# Designing a minibinder against a putative quinol monooxygenase

A leucine sits in a loop of this target, offering a hydrophobic side chain next to backbone groups that can form hydrogen bonds. Nearby lie other loops bearing prolines and tyrosines, and strands carrying polar and charged residues. The target is a putative quinol monooxygenase from Reichenbachiella sp., possibly just one domain of it, and the binder is a helical protein of 85 residues.

Target sequence: MKVAVIAKWTILPGKQTEAVTAINALAEKVKAAESGTLVYLPHEVNIESYNNPVPYDGEIVFYEVYQDQDAFDVHLYGPNGKDNPSGPFTDFLKQYSHLFLCNKNDGKPYMHVEALHLLSGFIREEKPHDV

Starting binder: SEEDEKEKEKRKKEFKKKLRKYLKEAGLSEEEIEKILKIAEDFIDEYWEQLKGLTLKELGQVFYGYVGPKLPAKRAKISEAIAKI

Here is the predicted structure of the unmutated complex.
Amino acid sequence: MKVAVIAKWTILPGKQTEAVTAINALAEKVKAAESGTLVYLPHEVNIESYNNPVPYDGEIVFYEVYQDQDAFDVHLYGPNGKDNPSGPFTDFLKQYSHLFLCNKNDGKPYMHVEALHLLSGFIREEKPHDV
Amino acid sequence: SEEDEKEKEKRKKEFKKKLRKYLKEAGLSEEEIEKILKIAEDFIDEYWEQLKGLTLKELGQVFYGYVGPKLPAKRAKISEAIAKI
Repeated sequence: MKVAVIAKWTILPGKQTEAVTAINALAEKVKAAESGTLVYLPHEVNIESYNNPVPYDGEIVFYEVYQDQDAFDVHLYGPNGKDNPSGPFTDFLKQYSHLFLCNKNDGKPYMHVEALHLLSGFIREEKPHDV
Repeated sequence: SEEDEKEKEKRKKEFKKKLRKYLKEAGLSEEEIEKILKIAEDFIDEYWEQLKGLTLKELGQVFYGYVGPKLPAKRAKISEAIAKI
């Protein structure tokens, strides 16, 4: 069964540009390495639009969809499991966790994670302009 | 260091004072306010190395990212209070 995830991270003040650059690079590596990751969309706050409540502008929100739980586990820990972590997300955490609010005990980013079941809906594909 | 601990305690006092003021203005009960202030105190203790050097406004912004998910029913009033810091 597909796993949908909303994950929210807190970028530290003054680190927005560097964090966004690193996150965009992470998304490209995930695309290349993880065939089981079906959707991986980082978002920054659109502070100029309607927000309720008004957010911290340094929040970053990922919308993610995985083929199944095993694919989500591979994203989080790599193919060899949580006891031997590897892969683009693991590498990202090693290199860039200092850009985010991190739990003191493990040095990993504090993340608000919501795992979701799809109810219904659609994704509309745009037609190619130059065929 | 002793100076680092002194600065941390000063920051906790300043932040809690402003946060209490604006949470009252946002209409939270005394019980709710004391709960949020306890979370703020623990937050500063736990995350101090990343929080030292931030302004009170920046501290409020990061604190909202931390506390909002923990108290979702109060999120709007907490955001209102933090915006005034």

At the start, the binder's second helix meets that leucine, Leu101, and its neighbours. The third helix touches the target's Pro13, Pro55, Tyr56, Leu101, Tyr110 and His112, and the fourth reaches its Val54. Every structure and outcome here is computed, with no laboratory measurement behind it. Each mutant is made from the best design so far, the current lead, and compared with it. Mutations are always in the binder.

Mutant 1. With leucine in place of Ala76, the binder is predicted to bind about equally well. Ala76, in the fourth helix, only grazes the target's Pro53, whereas the longer leucine rests against it. The binder's Glu46 also picks up contact with the target's Lys104. The added contact brings no evident gain, and alanine stays.

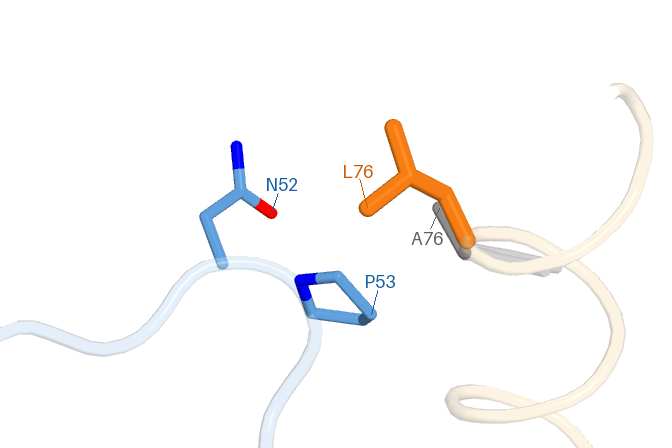
Leucine in place of Ala76 beside the target's Asn52 and Pro53, with the old side chain gray, the new one orange and target residues blue. The close-ups each come from a single predicted structure, whose polar contacts are dashed; the text goes by what most predictions agree on, which may be fewer bonds.

Mutant 2. Phenylalanine replaces Tyr47 and leucine replaces Tyr64, and the predicted effect on affinity is strongly beneficial. In the second helix, Phe47 keeps the tyrosine's contacts with the target's Leu101 and Cys102 and trades Asn103 for Tyr110. In the third, Leu64 lies against the target's Pro55, as Tyr64 did. The binder's Glu46 gains a hydrogen bond to the target's Lys104 backbone, and its Arg75 forms a salt bridge with the target's Glu59, while its Tyr66 loses a backbone hydrogen bond to Tyr110. Shedding hydroxyls may suit these largely nonpolar contacts, but neither mutation can be credited alone. Both enter the current lead.

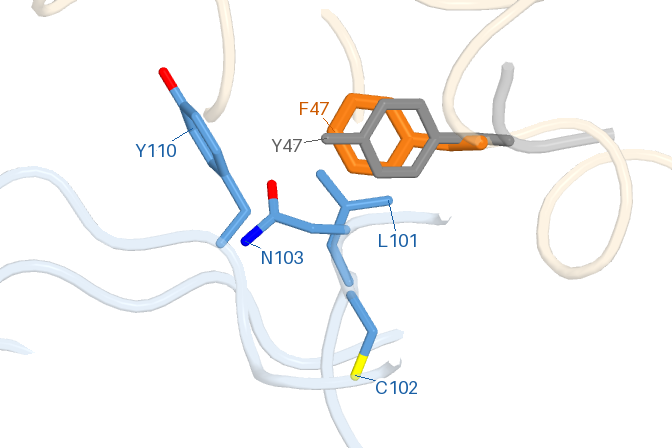
Phenylalanine in place of Tyr47, with the target's Leu101, Cys102, Asn103 and Tyr110.

Mutant 3. Relative to the current lead, phenylalanine in place of Tyr66 makes the modelled interaction neither stronger nor weaker. Either ring, projecting from the third helix, lies against the target's Leu101 and Tyr110, so the hydroxyl appears dispensable. Tyr66 is retained.

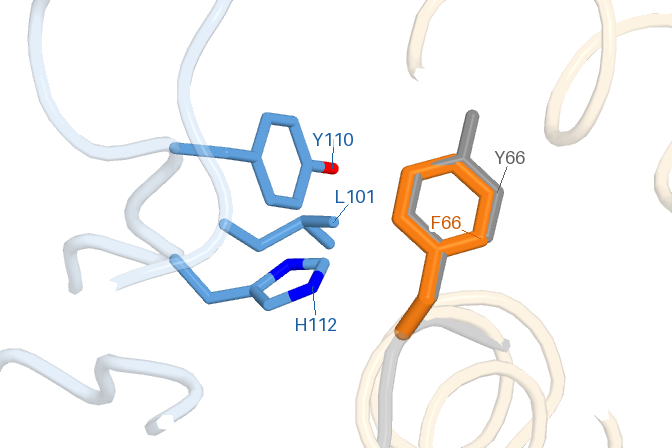
Phenylalanine in place of Tyr66, with the target's Leu101, Tyr110 and His112.

Mutant 4. The mutant with glutamate in place of Ala76 is expected to bind about as well as the current lead. Like leucine, glutamate reaches the target's Pro53 more fully than alanine does. Small, greasy and charged side chains all fare alike here, which suggests a peripheral position. Ala76 stays.

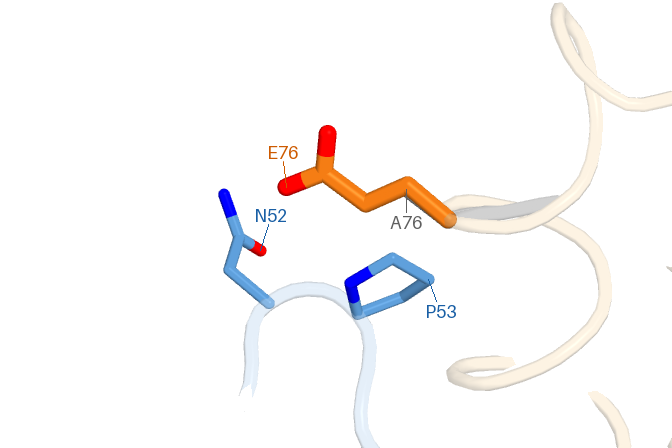
Glutamate in place of Ala76, near the target's Asn52 and Pro53.

Mutant 5. Asparagine replaces Phe43 and phenylalanine replaces Glu46, with a severely detrimental effect on predicted affinity. In the current lead, these second-helix residues supply packing against the target's Leu101 and a hydrogen bond to its Lys104 backbone, respectively. The mutant cannot be placed reliably on the target, so its contacts are unknown. Losing the hydrophobic ring, the hydrogen-bonding side chain or both could be responsible. Neither mutation is kept.

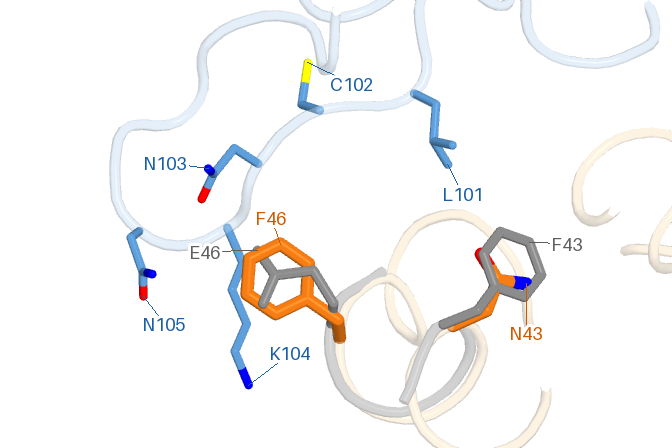
Asparagine in place of Phe43 and phenylalanine in place of Glu46, with the target's loop from Leu101 to Asn105.

Mutant 6. Histidine in place of Phe47 makes the predicted interaction weaker. Histidine still touches the target's Leu101 and forms a hydrogen bond to the Cys102 backbone, but it gives up packing against Cys102 and Tyr110. The binder's Glu46 also loses its bond to Lys104. A new hydrogen bond apparently does not repay the loss of a broad nonpolar ring, and Phe47 stays.

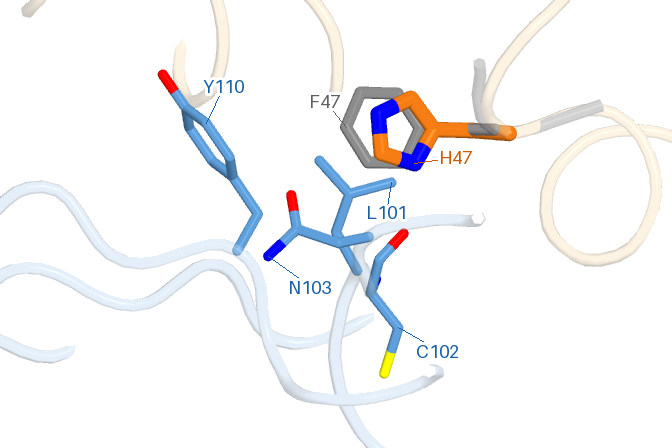
Histidine in place of Phe47, among the target's Leu101, Cys102, Asn103 and Tyr110.

Mutant 7. With valine in place of Ser79, the binder is predicted to bind less well. Ser79, in the fourth helix, forms a hydrogen bond to the backbone of the target's Val54. Valine has no hydroxyl and simply leans on Pro53 and Val54. Meanwhile the binder's Leu64 leaves Pro55 and its Tyr66 leaves Leu101. The serine's bond may help seat the binder, and serine is retained.

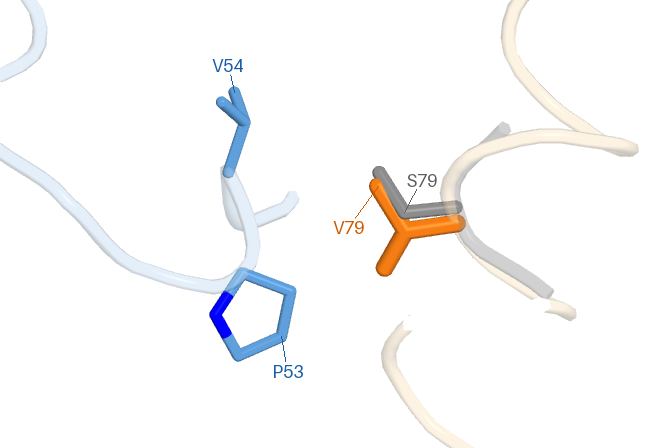
Valine in place of Ser79, beside the target's Pro53 and Val54.

Mutant 8. Aspartate replaces Glu46 and lysine replaces Gly65, and the computed effect on affinity is very unfavorable. Asp46 exchanges the backbone hydrogen bond for a salt bridge with the target's Lys104. Gly65, in the third helix, only brushes the target's Thr10, Tyr56 and Glu59, whereas lysine presses against Thr10, Tyr56 and Gly58 and bonds to the Asp57 backbone. The binder's Phe43 loses Leu101, its Gln61 loses Tyr56, and its Leu64 shifts from Pro55 to Tyr56. The long lysine may be prying the interface out of position, though the aspartate could share the blame. Both are dropped.

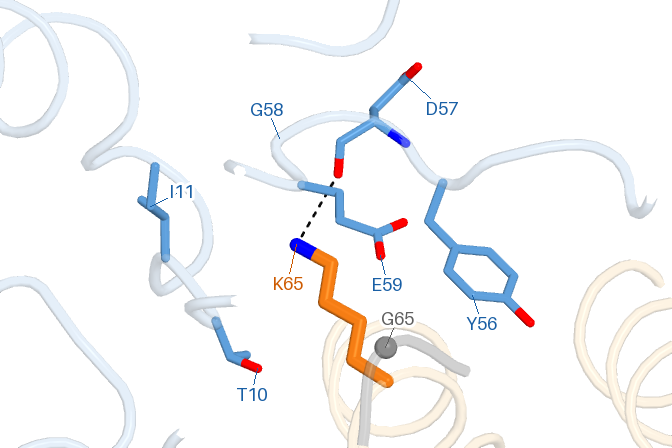
Lysine in place of Gly65, with the target's Thr10, Ile11 and Tyr56 through Glu59.

Mutant 9. Leucines in place of both Gln50 and Gln61 make the modelled interaction far weaker. In the current lead, Gln50 of the second helix touches the target's Leu12, Leu101 and Cys102 and forms hydrogen bonds to the backbone of Phe100 and Cys102. Gln61, in the third helix, rests on the target's Tyr56. No dependable bound arrangement emerges for the mutant. Leucine cannot make the bonds of Gln50, a plausible cause that cannot be separated from the change at 61. Both glutamines stay.

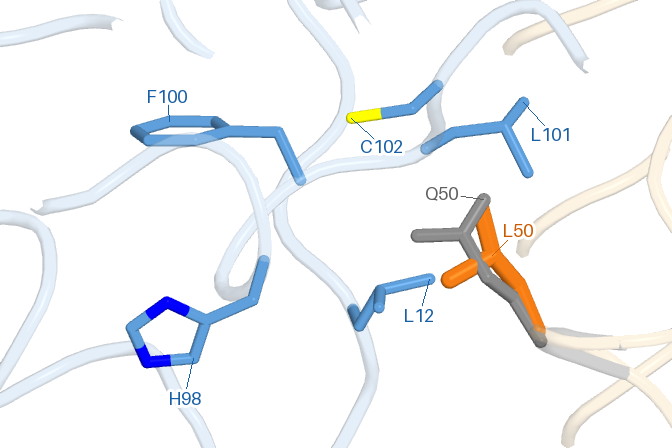
Leucine in place of Gln50, laid onto the earlier design's pose, with the target's Leu12, His98, Phe100, Leu101 and Cys102.

Mutant 10. The mutant with leucine in place of Tyr66 is predicted to bind worse. Leucine keeps contact with the target's Tyr110 but not Leu101, and the binder's Phe43 also loses Leu101. Since phenylalanine is tolerated here, the size or flat shape of an aromatic ring seems to matter beyond hydrophobicity alone. Tyr66 remains.

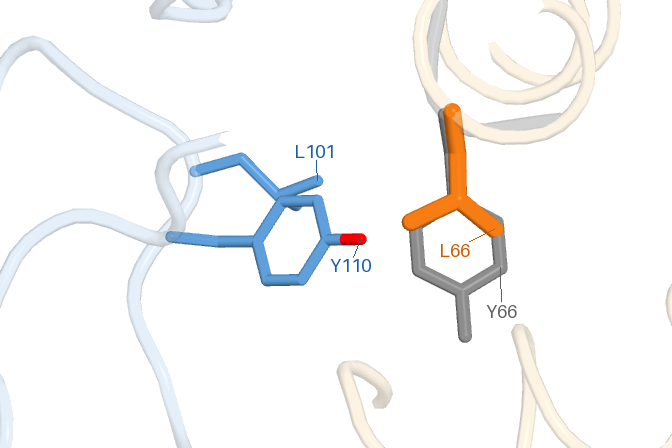
Leucine in place of Tyr66, with the target's Leu101 and Tyr110.

Mutant 11. Glutamine replaces Glu46 and glutamate replaces Lys70, and the expected effect on affinity is detrimental. Gln46 only skims the target's Asn103 and Lys104, without the backbone hydrogen bond. Lys70, in the third helix, lightly touches the target's Tyr110, while Glu70 finds no lasting partner. The binder's Leu64 gains Tyr56, but its Phe43 loses Leu101. The missing bond is a reasonable suspect, although either mutation could contribute. Neither is carried forward.

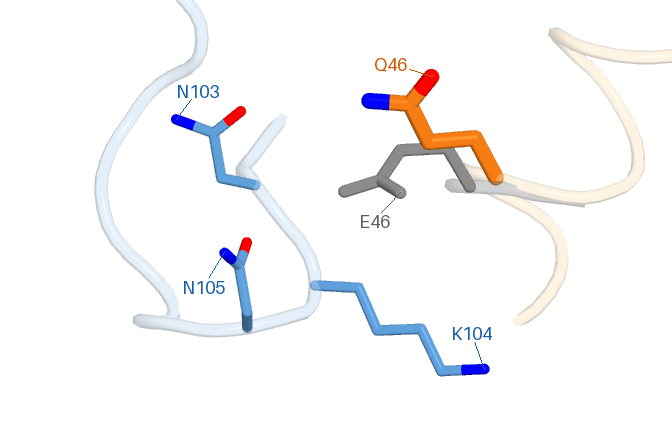
Glutamine in place of Glu46, near the target's Asn103, Lys104 and Asn105.

Mutant 12. Relative to the current lead, valine in place of Phe47 makes the predicted interaction much weaker. Valine touches the target's Leu101 but falls short of Cys102 and Tyr110. The binder's Phe43 and Gln50 both lose their packing on Leu101, and its Leu64 loses Pro55. New contacts, from Glu46 to the target's Tyr110 and from Ser79 to its Pro53, do not compensate. Valine is probably too small to fill this space, and Phe47 stays.

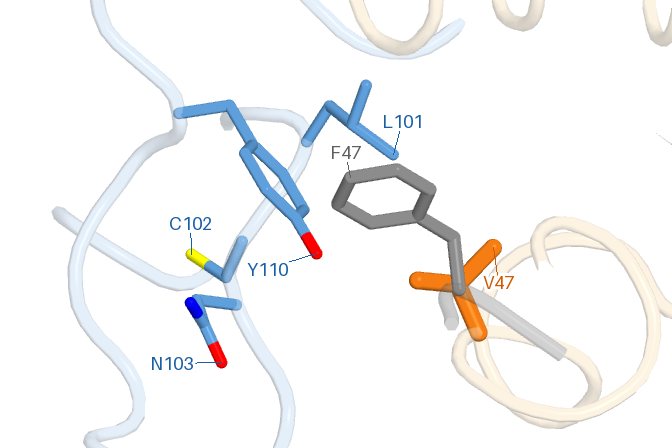
Valine in place of Phe47, with the target's Leu101, Cys102, Asn103 and Tyr110.

Mutant 13. With glutamate in place of Lys74, the binder is predicted to bind better. Neither side chain at this fourth-helix position makes a sustained contact with the target, so contacts do not explain the gain. Reversing the charge might alter longer-range electrostatics or steady the helix, but that is conjecture. Glu74 joins the current lead.

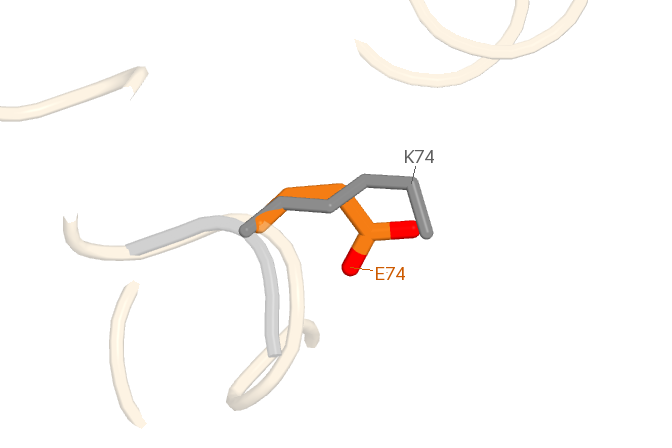
Glutamate in place of Lys74, with no target residue close enough to be drawn.

Mutant 14. Aspartate in place of Ser79 has a strongly detrimental effect on computed affinity. It touches the target's Val54 without the backbone hydrogen bond, and the binder's Leu64 again loses Pro55. Aspartate, like valine, cannot donate a hydrogen bond from its side chain, and putting a charge against a nonpolar residue may add to the cost. Ser79 is kept.

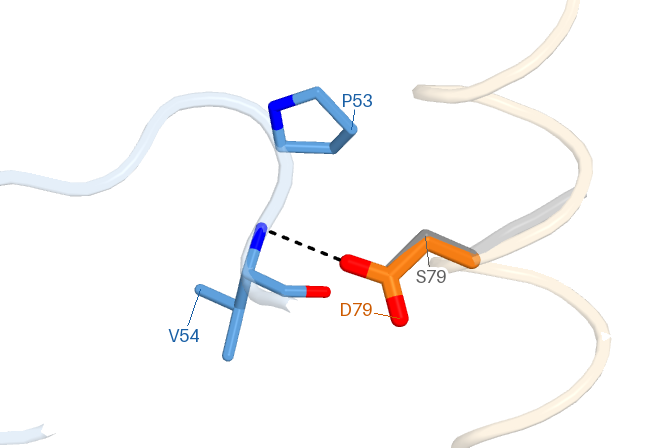
Aspartate in place of Ser79, beside the target's Pro53 and Val54.

Mutant 15. Aspartate in place of Phe47 makes the modelled interaction far weaker. It forms hydrogen bonds to the target's Tyr110 and Lys104 backbone and still touches Tyr110, but abandons Leu101 and Cys102. The binder's Glu46 loses its bond to Lys104, and its Gln50 loses both Leu12 and the bond to Phe100, although its Val62 gains Thr10. Together with histidine and valine, this suggests that position 47 needs both bulk and nonpolar character. Phe47 remains.

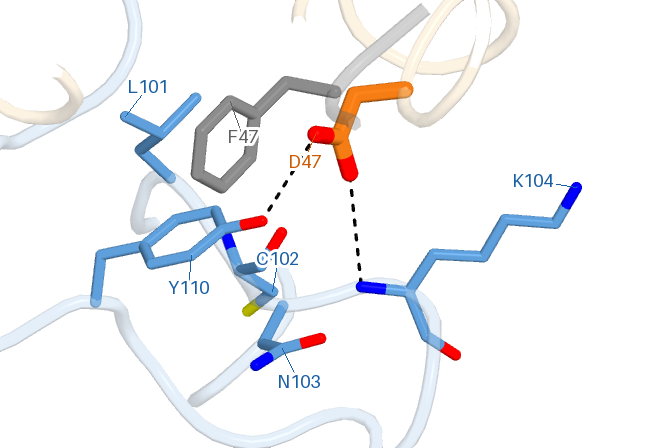
Aspartate in place of Phe47, with the target's Leu101 through Lys104 and Tyr110.

Mutant 16. The mutant with isoleucine in place of Pro69 is predicted to bind far worse. Both residues sit against the target's His112, on a strand, so the contacts offer no explanation. Proline restricts the backbone and may give the third helix a shape that fits this surface. It is retained.

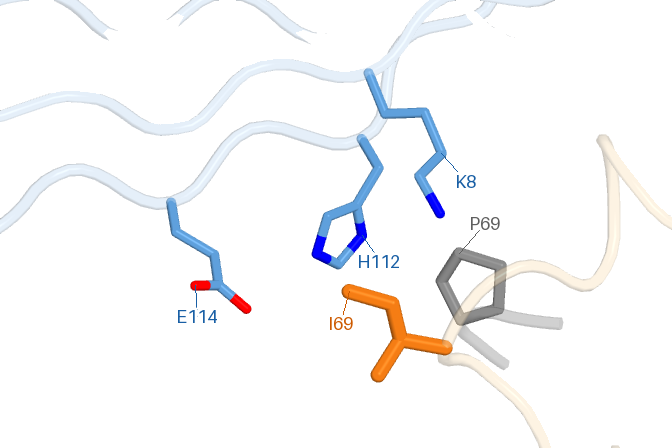
Isoleucine in place of Pro69, with the target's Lys8, His112 and Glu114.

Mutant 17. For aspartate in place of Glu58, no real effect on affinity is expected. Both acids touch the target's Pro13 from the third helix, so this contact apparently tolerates a shorter side chain. Glu58 stays.

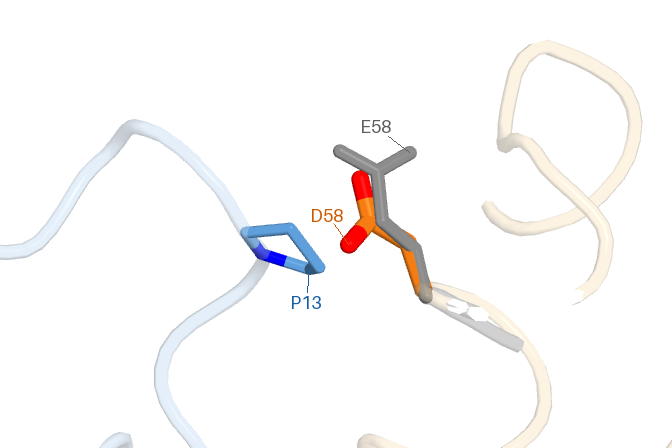
Aspartate in place of Glu58, beside the target's Pro13.

Mutant 18. Aspartate in place of Gln50, together with glutamate in place of Tyr66, makes the predicted interaction much weaker. The mutant has no trustworthy placement from which to read contacts. It gives up the amide that bonds to the target's Phe100 and Cys102 backbone, and the ring that lies against its Leu101 and Tyr110. Either loss could be costly, as could bringing acids to a hydrophobic patch. Neither mutation is kept.

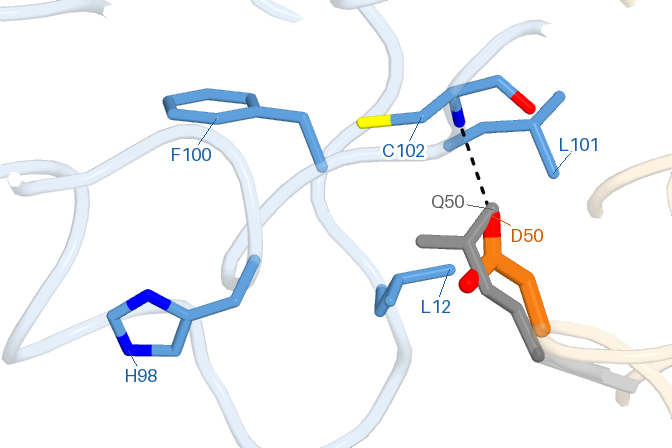
Aspartate in place of Gln50, with the target's Leu12, His98, Phe100, Leu101 and Cys102.

Mutant 19. With alanine in place of Gly65, the binder is predicted to bind better. The added methyl group turns glancing contacts with the target's Thr10, Tyr56 and Glu59 into real packing, although the binder's Tyr66 loses Leu101. Alanine probably fills a small gap without the disruption seen in the lysine-containing mutant, and it also favors a helix more than glycine does. Ala65 enters the current lead.

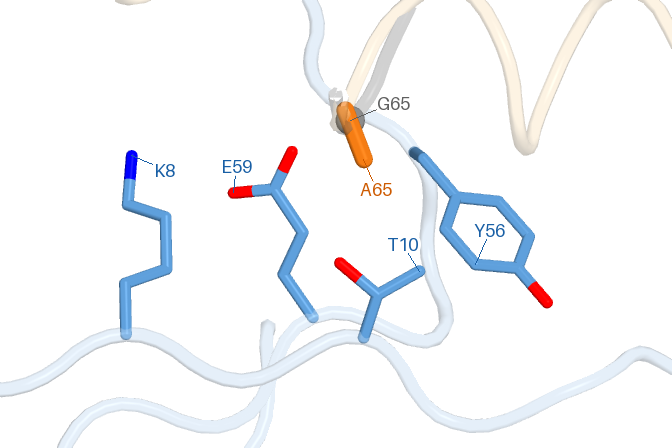
Alanine in place of Gly65, with the target's Lys8, Thr10, Tyr56 and Glu59.

The best design overall is this last mutant, carrying Phe47, Leu64, Ala65 and Glu74. It is predicted to bind far better than the starting design, and its interface is modelled with confidence.

Final binder: SEEDEKEKEKRKKEFKKKLRKYLKEAGLSEEEIEKILKIAEDFIDEFWEQLKGLTLKELGQVFLAYVGPKLPAERAKISEAIAKI

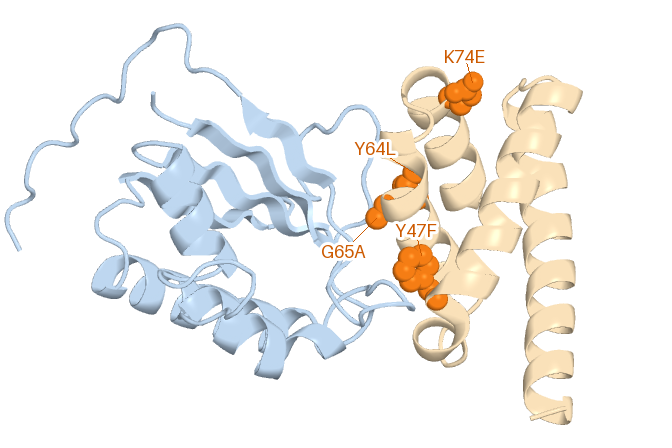
The final complex, with the target pale blue, the binder pale orange and side chains that differ from the start as orange spheres.

What does this target want from a binder? The predictions favor a large nonpolar ring at binder position 47, spanning the target's Leu101, Cys102 and Tyr110, and an aromatic residue at 66 against Tyr110. They favor a small side chain at 65, with alanine fitting against Thr10, Tyr56 and Glu59, and proline at 69 beside His112. Leucine at 64 suits Pro55, though its own contribution is not isolated. Glutamate is preferred to lysine at 74 for reasons that remain unclear, while position 76 accepts varied chemistry and 58 takes either acid.

The predictions also favor polar side chains that reach the target's loop backbone: Ser79 to Val54, Gln50 to Phe100 and Cys102, and Glu46 to Lys104. The evidence is clearest for serine, since the other two change only in double mutants. They argue against small or charged residues at 47, histidine there, replacing the hydroxyl at 79, and probably a long side chain at 65. Above all, they discourage trading established packing around Leu101 for a new hydrogen bond or salt bridge.